The binder covers an exposed strand edge on dUTP diphosphatase, together with neighbouring hydrophobic side chains and a rim of polar and charged loops. All structures and outcomes here are computed predictions, not measurements, and real binding may differ.

Target sequence: MNIRIKYFTDEIERLRYVDGKSDWIDLRAAKEVELKKGEFALIPLGVAMELPAGYEAHVVPRSSTFKNFGIIQTNSMGVIDETYCGDNDQWFFPAYALRDTVIHVNDRICQFRIMEHQPAVTFEETEKLGNEDRGGHGSTGKS

Starting minibinder, 72 residues: GRLEYVPATFIFEIDGEERRFIIFVNENVEFSEAYLEMVREFFRENFGEEEGERIFEEFLEFLRELRERRRR

Folding the sequences together gives this model.
């Protein structure tokens, strides 16, 4: 799959996979941001992309994001759909600071991957699923 | 770098305390409806429908003023 990408600054490293370990690609802060505890910012990630039809991008923190930067992502996961593909449709990371912090240009503050839209699902309502419970709740305990 | 980033700062209140909310935008760009809708929904989701709309209107005014400044 080939994705056309625009960079908004020369100060961030070009995106690449982490060597052989993950489907995820790290995203980098395009601007230095100083945040005090309780402050919120939409941190620019310095990229815009043309995603293929039928695909979307999912943006989440790295496992180290809170440890390293004291920030959390609001709204759990960022979803970038294929219509967000203009020259100025820059990606951003919505960060809430739980402590005073400085995020420097090029810091890896989140990561993303590309996902094909899920197949259409339908639901069949039932009163019972008919399967045995997976594990040890209540009085059944471990035997 | 290629384009400069300009901060837009907004104030909101949580638990009786004022907090800063910061968005960075590039100078000299035209923002798409898709971008603006994403930002609008972000405000609504984080600050509630009414307050989110109020902050979004302030953001639009900031963008208008930024555009006018560049023409000088």
């Amino acid at each position: 799959m080939n994705i056309r990408i625009k960079y908004f600054t020369d100060e961030i490293e070009r995106l690449r996979y982490v060597d052989g370990k993950s489907d995820w690609i790290d995203l980098r802060a395009a601007k230095e941001v100083e945040l005090k505890k309780g402050e919120f910012a939409l941190i620019p990630l310095g990229v815009a992309m043309e995603l293929p039809a039928g695909y979307e991008a999912h943006v989440v923190p790295r496992s180290s994001t809170f440890k390293n930067f004291g920030i959390i992502q609001t709204n759990s996961m960022g979803v970038i759909d294929e219509t967000y593909c203009g020259d100025n449709d820059q990606w951003f990371f919505p960060a809430y600071a739980l402590r005073d912090t400085v995020i420097h240009v090029n810091d890896r503050i989140c990561q993303f991957r590309i996902m094909e839209h899920q197949p259409a699902v339908t639901f069949e309502e039932t009163e019972k699923l008919g399967n045995e419970d997976r594990g040890g709740h209540g009085s059944t305990g471990k035997s | 770098g290629r384009l400069e980033y300009v901060p837009a700062t907004f104030i909101f209140e949580i638990d009786g305390e004022e907090r800063r909310f910061i968005i960075f935008v590039n100078e000299n760009v035209e923002f798409s409806e898709a971008y603006l809708e994403m930002v609008r929904e972000f405000f609504r989701e984080n600050f509630g429908e009414e307050e989110g709309e109020r902050i979004f209107e302030e953001f639009l005014e900031f963008l208008r003023e930024l555009r006018e400044r560049r023409r000088r």

The binder's second strand pairs with the backbone of target Phe40 and Leu42, while its first helix lies against target Tyr84, Phe92 and Pro94. Every edit is in the binder, and each mutant is made from and compared with the best design so far, called the template.

With Arg2Lys and Phe21Leu, predicted affinity is higher. Arg2 only grazes the target, whereas Lys2 hydrogen-bonds to the backbone of target Tyr7 and rests against Phe8 and Thr9. Leu21 keeps contact with target Phe40 and trades Leu42 for Ala41. Either edit could be responsible, and both enter the template.

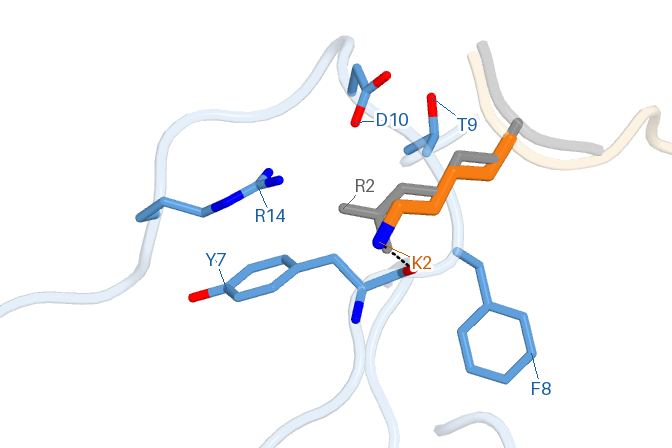
Arg2Lys beside target Tyr7, Phe8, Thr9 and Asp10, with the old side chain gray, the new one orange and target residues blue. Here and below, any dashes link polar atoms that lie close in one sampled model; a bond that most other predictions lack is treated as absent in the text.

Tyr5Asn is predicted to be very harmful. On the first strand, Tyr5 lies against target Ala30, Lys31 and Pro44 and hydrogen-bonds to Gln90. The mutant cannot be placed reliably, perhaps because a short amide cannot replace the ring's broad surface.

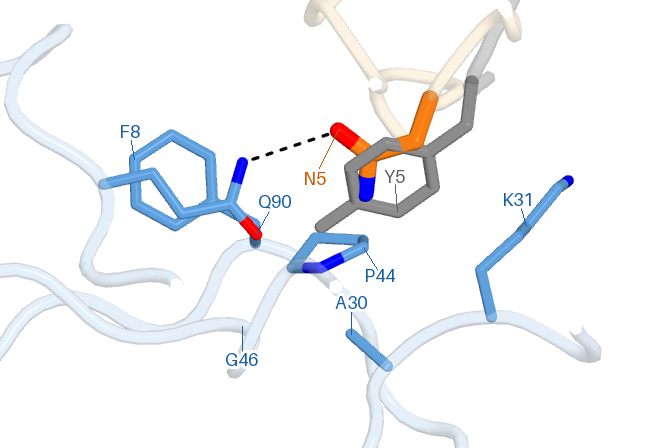
Tyr5Asn near target Ala30, Lys31, Pro44 and Gln90.

Leu3Ala lowers predicted affinity. Loop residue Leu3 only brushes target Phe8, whereas alanine contacts it and pairs with its backbone. The cost may lie elsewhere, since binder Leu21 leaves target Ala41 and binder Asn26 loses its hydrogen bond to target Gln90.

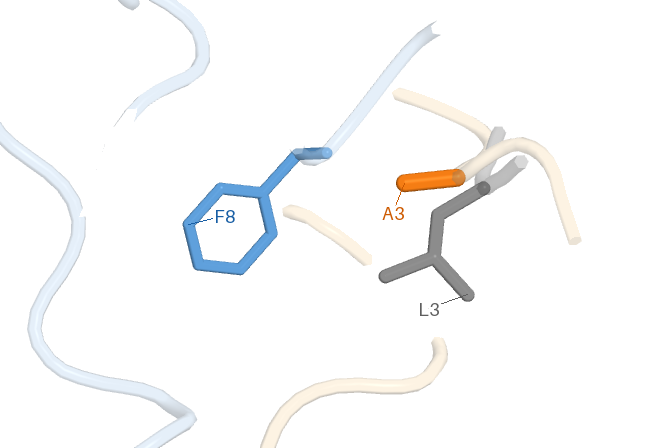
Leu3Ala beside target Phe8.

For Arg20Leu with Ile22Ala, predicted affinity is far lower. In the template, Arg20 lies against target Glu39, and both edited residues hydrogen-bond to the target's backbone. No dependable complex emerges for the mutant, suggesting that strand pairing needs support from one or both side chains.

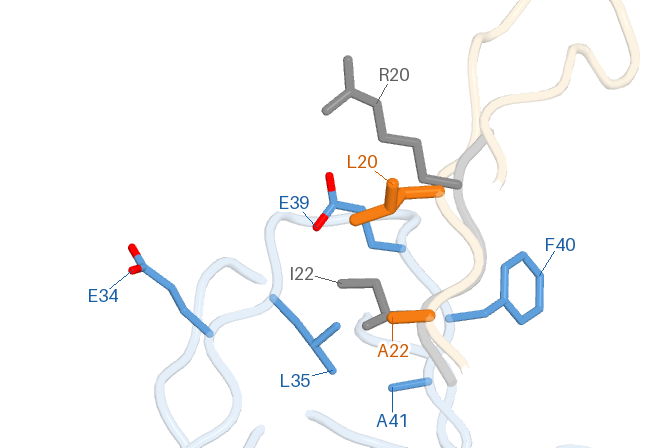
Arg20Leu and Ile22Ala near target Leu35, Glu39, Phe40 and Ala41.

Tyr35Ala is predicted to be harmful. From the first helix, tyrosine spans target Tyr84 and Phe92, but alanine reaches only Tyr84, probably leaving this aromatic patch less well covered.

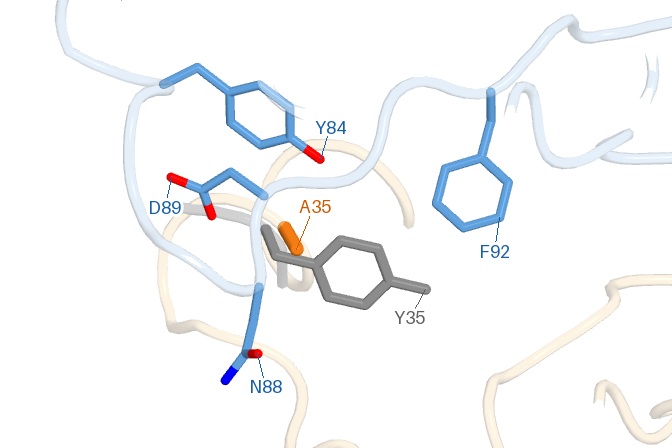
Tyr35Ala beside target Tyr84 and Phe92.

Together, Phe24Trp and Glu41Arg are predicted to be helpful. Trp24 retains the phenylalanine's contacts with target Lys31, Val33 and Pro44 and adds Ala41 and Leu42. Glu41 has no stable partner, and Arg41 merely skims target Val79. The larger ring is thus the likelier contributor, though the edits are not separated. Both are carried forward.

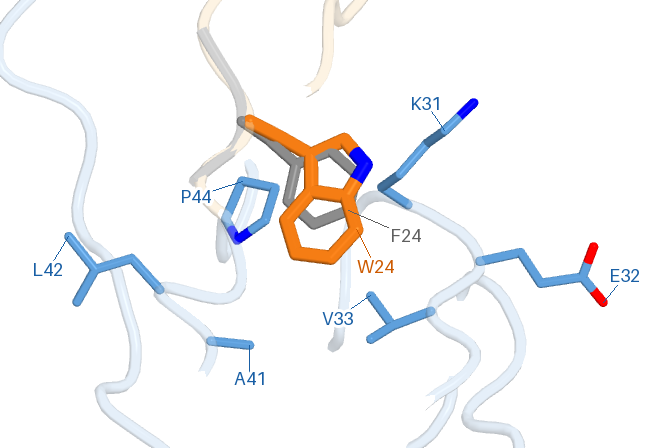
Phe24Trp among target Lys31, Val33, Ala41, Leu42 and Pro44.

Arg20Asp with Val29Ala gives much lower predicted affinity. Asp20 preserves the backbone pairing but replaces a salt bridge to target Glu39 with a like charge, which is presumably repelled. Ala29 also loses most of the valine's contact with target Asn88, so both edits may contribute.

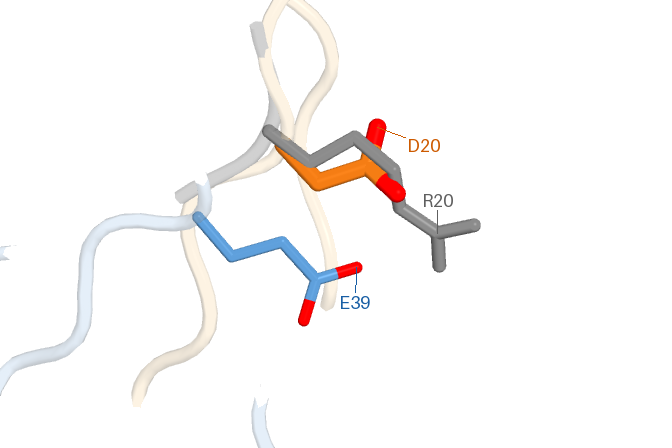
Arg20Asp beside target Glu39.

Predicted affinity is higher with Ile22Leu and Arg67Lys. Leu22 keeps the backbone hydrogen bonds to target Phe40 and Leu42 and now meets Leu35, plausibly adding hydrophobic burial beside the paired strands. Position 67, on the binder's second helix, makes no lasting target contact with either side chain. The template takes both edits.

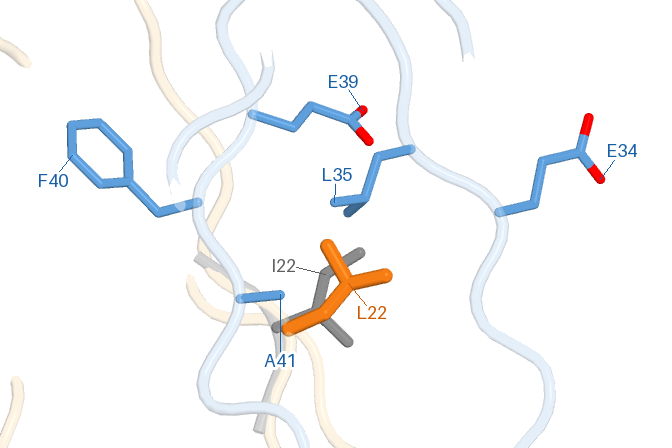
Ile22Leu near target Leu35, Phe40 and Ala41.

Leu22Ile with Val29Tyr is predicted to be harmless, with no clear gain, and the template is unchanged. Isoleucine here touches target Leu35 as well as Ala41, so reaching Leu35 is not unique to leucine. Tyr29 gives up the valine's contact with target Asn88, and the gains and losses may cancel.

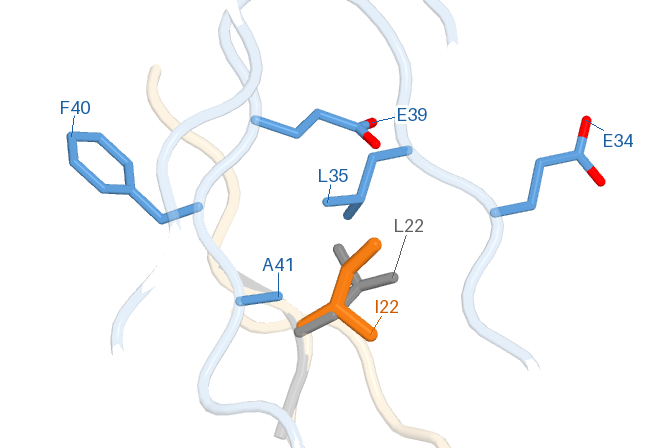
Leu22Ile near target Leu35, Phe40 and Ala41.

The mutant carrying Lys2Tyr and Phe42His has lower predicted affinity. Tyr2 removes a like charge near target Arg14 and hydrogen-bonds to both Arg14 and Asp10. His42 hydrogen-bonds to target Thr74 but loses the phenylalanine's contact with target Leu42. The new polar bonds may not repay the lost hydrophobic contact.

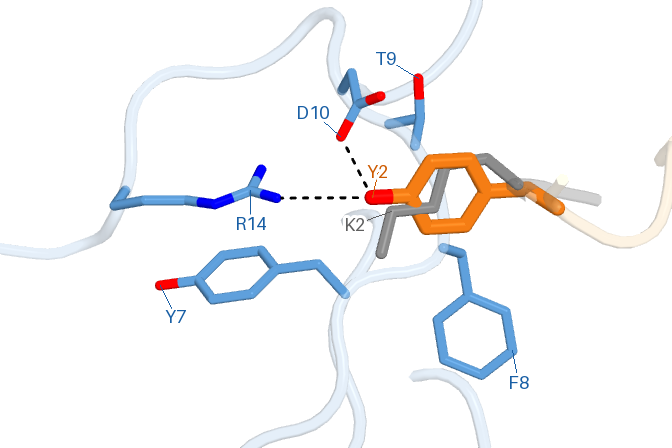
Lys2Tyr beside target Phe8, Thr9, Asp10 and Arg14.

Combining Trp24Phe and Ala34Arg is predicted to be harmful. The smaller ring loses target Ala41 and Leu42. Arg34 hydrogen-bonds to target Thr83 and leans on Tyr84, both of which alanine hardly reaches. The result fits a preference for tryptophan, although the arginine could carry its own cost.

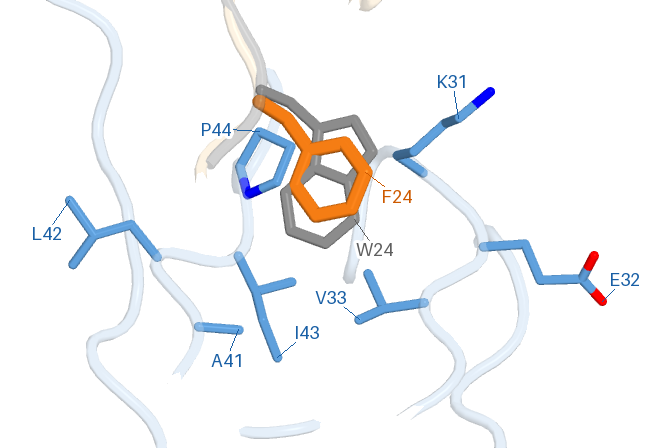
Trp24Phe among target Lys31, Val33, Ala41, Leu42 and Pro44.

With Ser32Arg and Tyr35Phe, predicted affinity is much lower. Ser32 hydrogen-bonds to target Asp89, whereas arginine, despite its complementary charge, lies against target Gly86 instead. Phe35 keeps target Tyr84 and adds Phe92. Losing the serine's bond is a plausible cause, but the missing tyrosine hydroxyl may also matter.

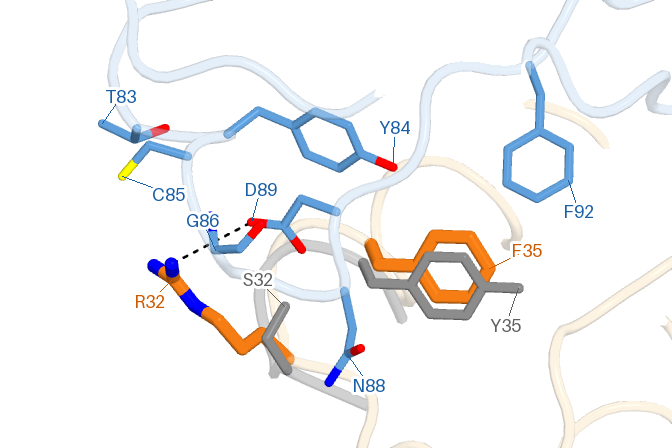
Ser32Arg and Tyr35Phe near target Tyr84, Gly86, Asp89 and Phe92.

Leu22Phe with Val29Leu is predicted to be harmful. Phe22 retains the strand pairing and target Leu35 while adding Glu39 and Ala41, and Leu29 loses the valine's contact with target Asn88. These contacts do not reveal which edit is responsible.

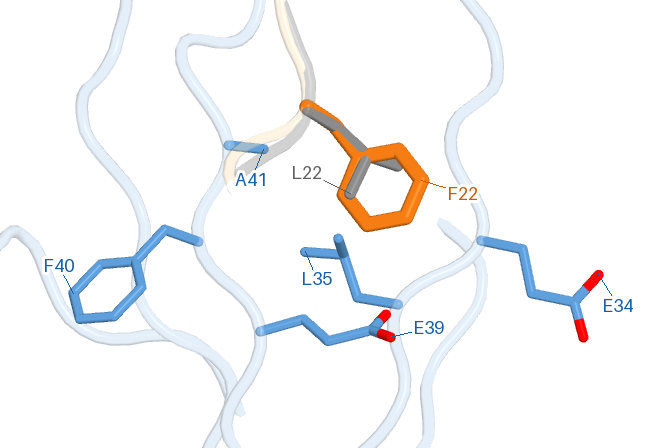
Leu22Phe near target Leu35, Glu39 and Ala41.

Arg20Phe gives far lower predicted affinity. Like arginine, phenylalanine touches target Glu39 and pairs with the Phe40 backbone, but it offers the carboxylate no positive charge. This single edit suggests that charge complementarity matters here, even though the salt bridge appears in only some models containing Arg20.

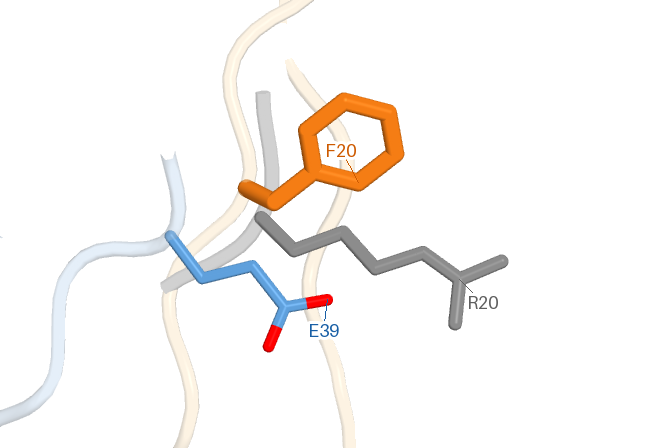
Arg20Phe beside target Glu39.

The pair Leu3Lys and Arg20Met is predicted to be very harmful. In this template Leu3 contacts target Phe8 and pairs with its backbone, while Lys3 only grazes it. Met20 keeps the arginine's contacts with target Glu39 and Phe40 but is uncharged. Either loss could contribute.

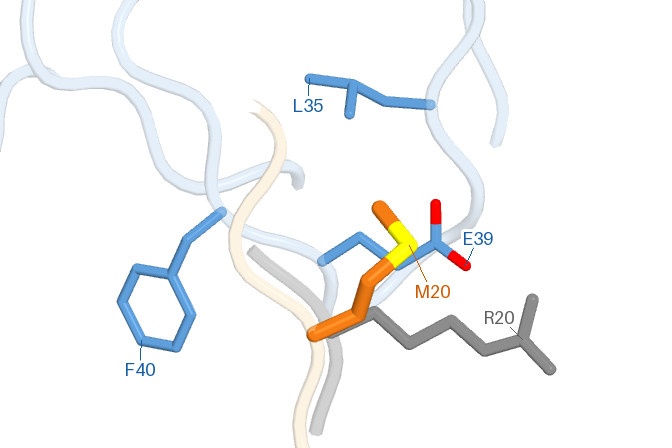
Arg20Met near target Leu35, Glu39 and Phe40.

Predicted affinity is far lower for Trp24Leu with Tyr35Val. Leu24 holds target Lys31 and Pro44 but no longer reaches Val33, Ala41 or Leu42. Val35 still meets target Tyr84 and adds Phe92. The contacts point toward the loss of tryptophan, although both edits remove an aromatic side chain.

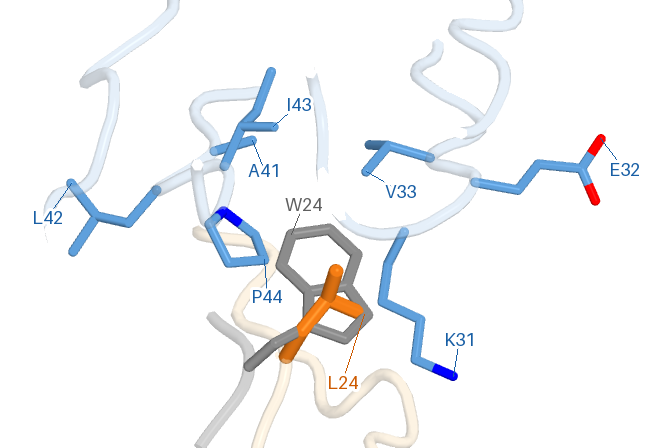
Trp24Leu among target Lys31, Val33, Ala41, Leu42 and Pro44.

Leu3Phe with Leu21Tyr is predicted to be strongly harmful. In the template, Leu3 sits against target Phe8, and Leu21 against target Phe40 and Ala41. The bulkier rings may not fit, but the mutant's placement is too uncertain to show this.

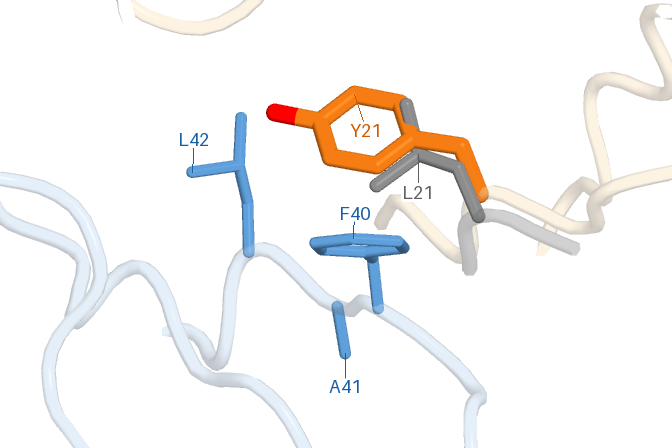
Leu21Tyr beside target Phe40, Ala41 and Leu42.

Ala34Gly is predicted to be helpful and joins the template. Both residues only skim target Tyr84 and Asp89, and glycine usually destabilises a helix, so local contacts do not explain the gain. Elsewhere, binder Lys2 gains a salt bridge to target Asp10, and binder Tyr5 moves from target Ala30, Pro44 and Gln90 to Phe8 and the Lys31 backbone. That move also occurs in mutants with lower predicted affinity.

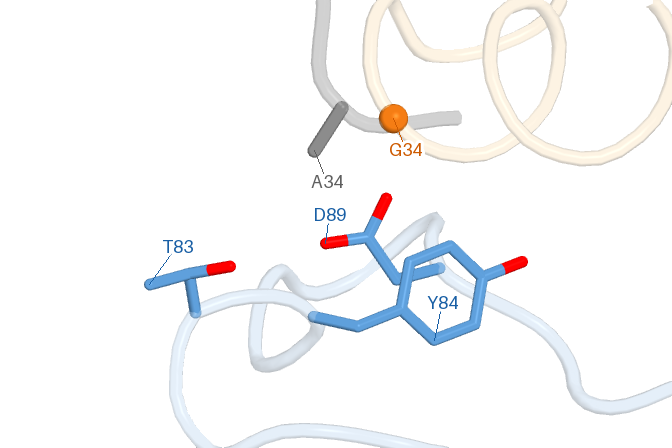
Ala34Gly near target Thr83, Tyr84 and Asp89.

The best design carries Arg2Lys, Phe21Leu, Ile22Leu, Phe24Trp, Ala34Gly, Glu41Arg and Arg67Lys. Its interface is modelled with confidence, and its predicted affinity is far higher than that of the starting binder.

Its sequence is: GKLEYVPATFIFEIDGEERRLLIWVNENVEFSEGYLEMVRRFFRENFGEEEGERIFEEFLEFLRELKERRRR

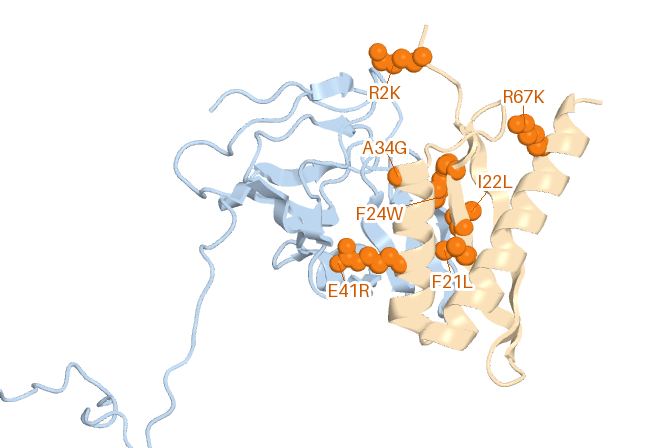
The whole final complex, with the target pale blue, the binder pale orange and side chains that differ from the start as orange spheres.

Against this target, the predictions favor a binder strand paired with the backbone of target Phe40 and Leu42 and supported by well-matched side chains. These are arginine at binder position 20 beside target Glu39, leucine at 21, leucine or possibly isoleucine at 22 near target Leu35, and tryptophan at 24 across target Val33, Leu42 and Pro44. On the binder's first helix they favor aromatic Tyr35 and Phe42 over the target's hydrophobic patch, with glycine at 34 and, just before the helix, a small hydrogen-bonding Ser32 facing target Asp89. Near the binder's N terminus they favor Lys2, Leu3 and the ring of Tyr5.

The single edits argue against a neutral aromatic at binder position 20 and against shrinking positions 3, 5 or 35. Less directly, the paired edits caution against other replacements of Arg20, smaller side chains at 24, arginine at 32 and added aromatic bulk at 21 or 22. Extra contacts or hydrogen bonds alone do not ensure higher predicted affinity.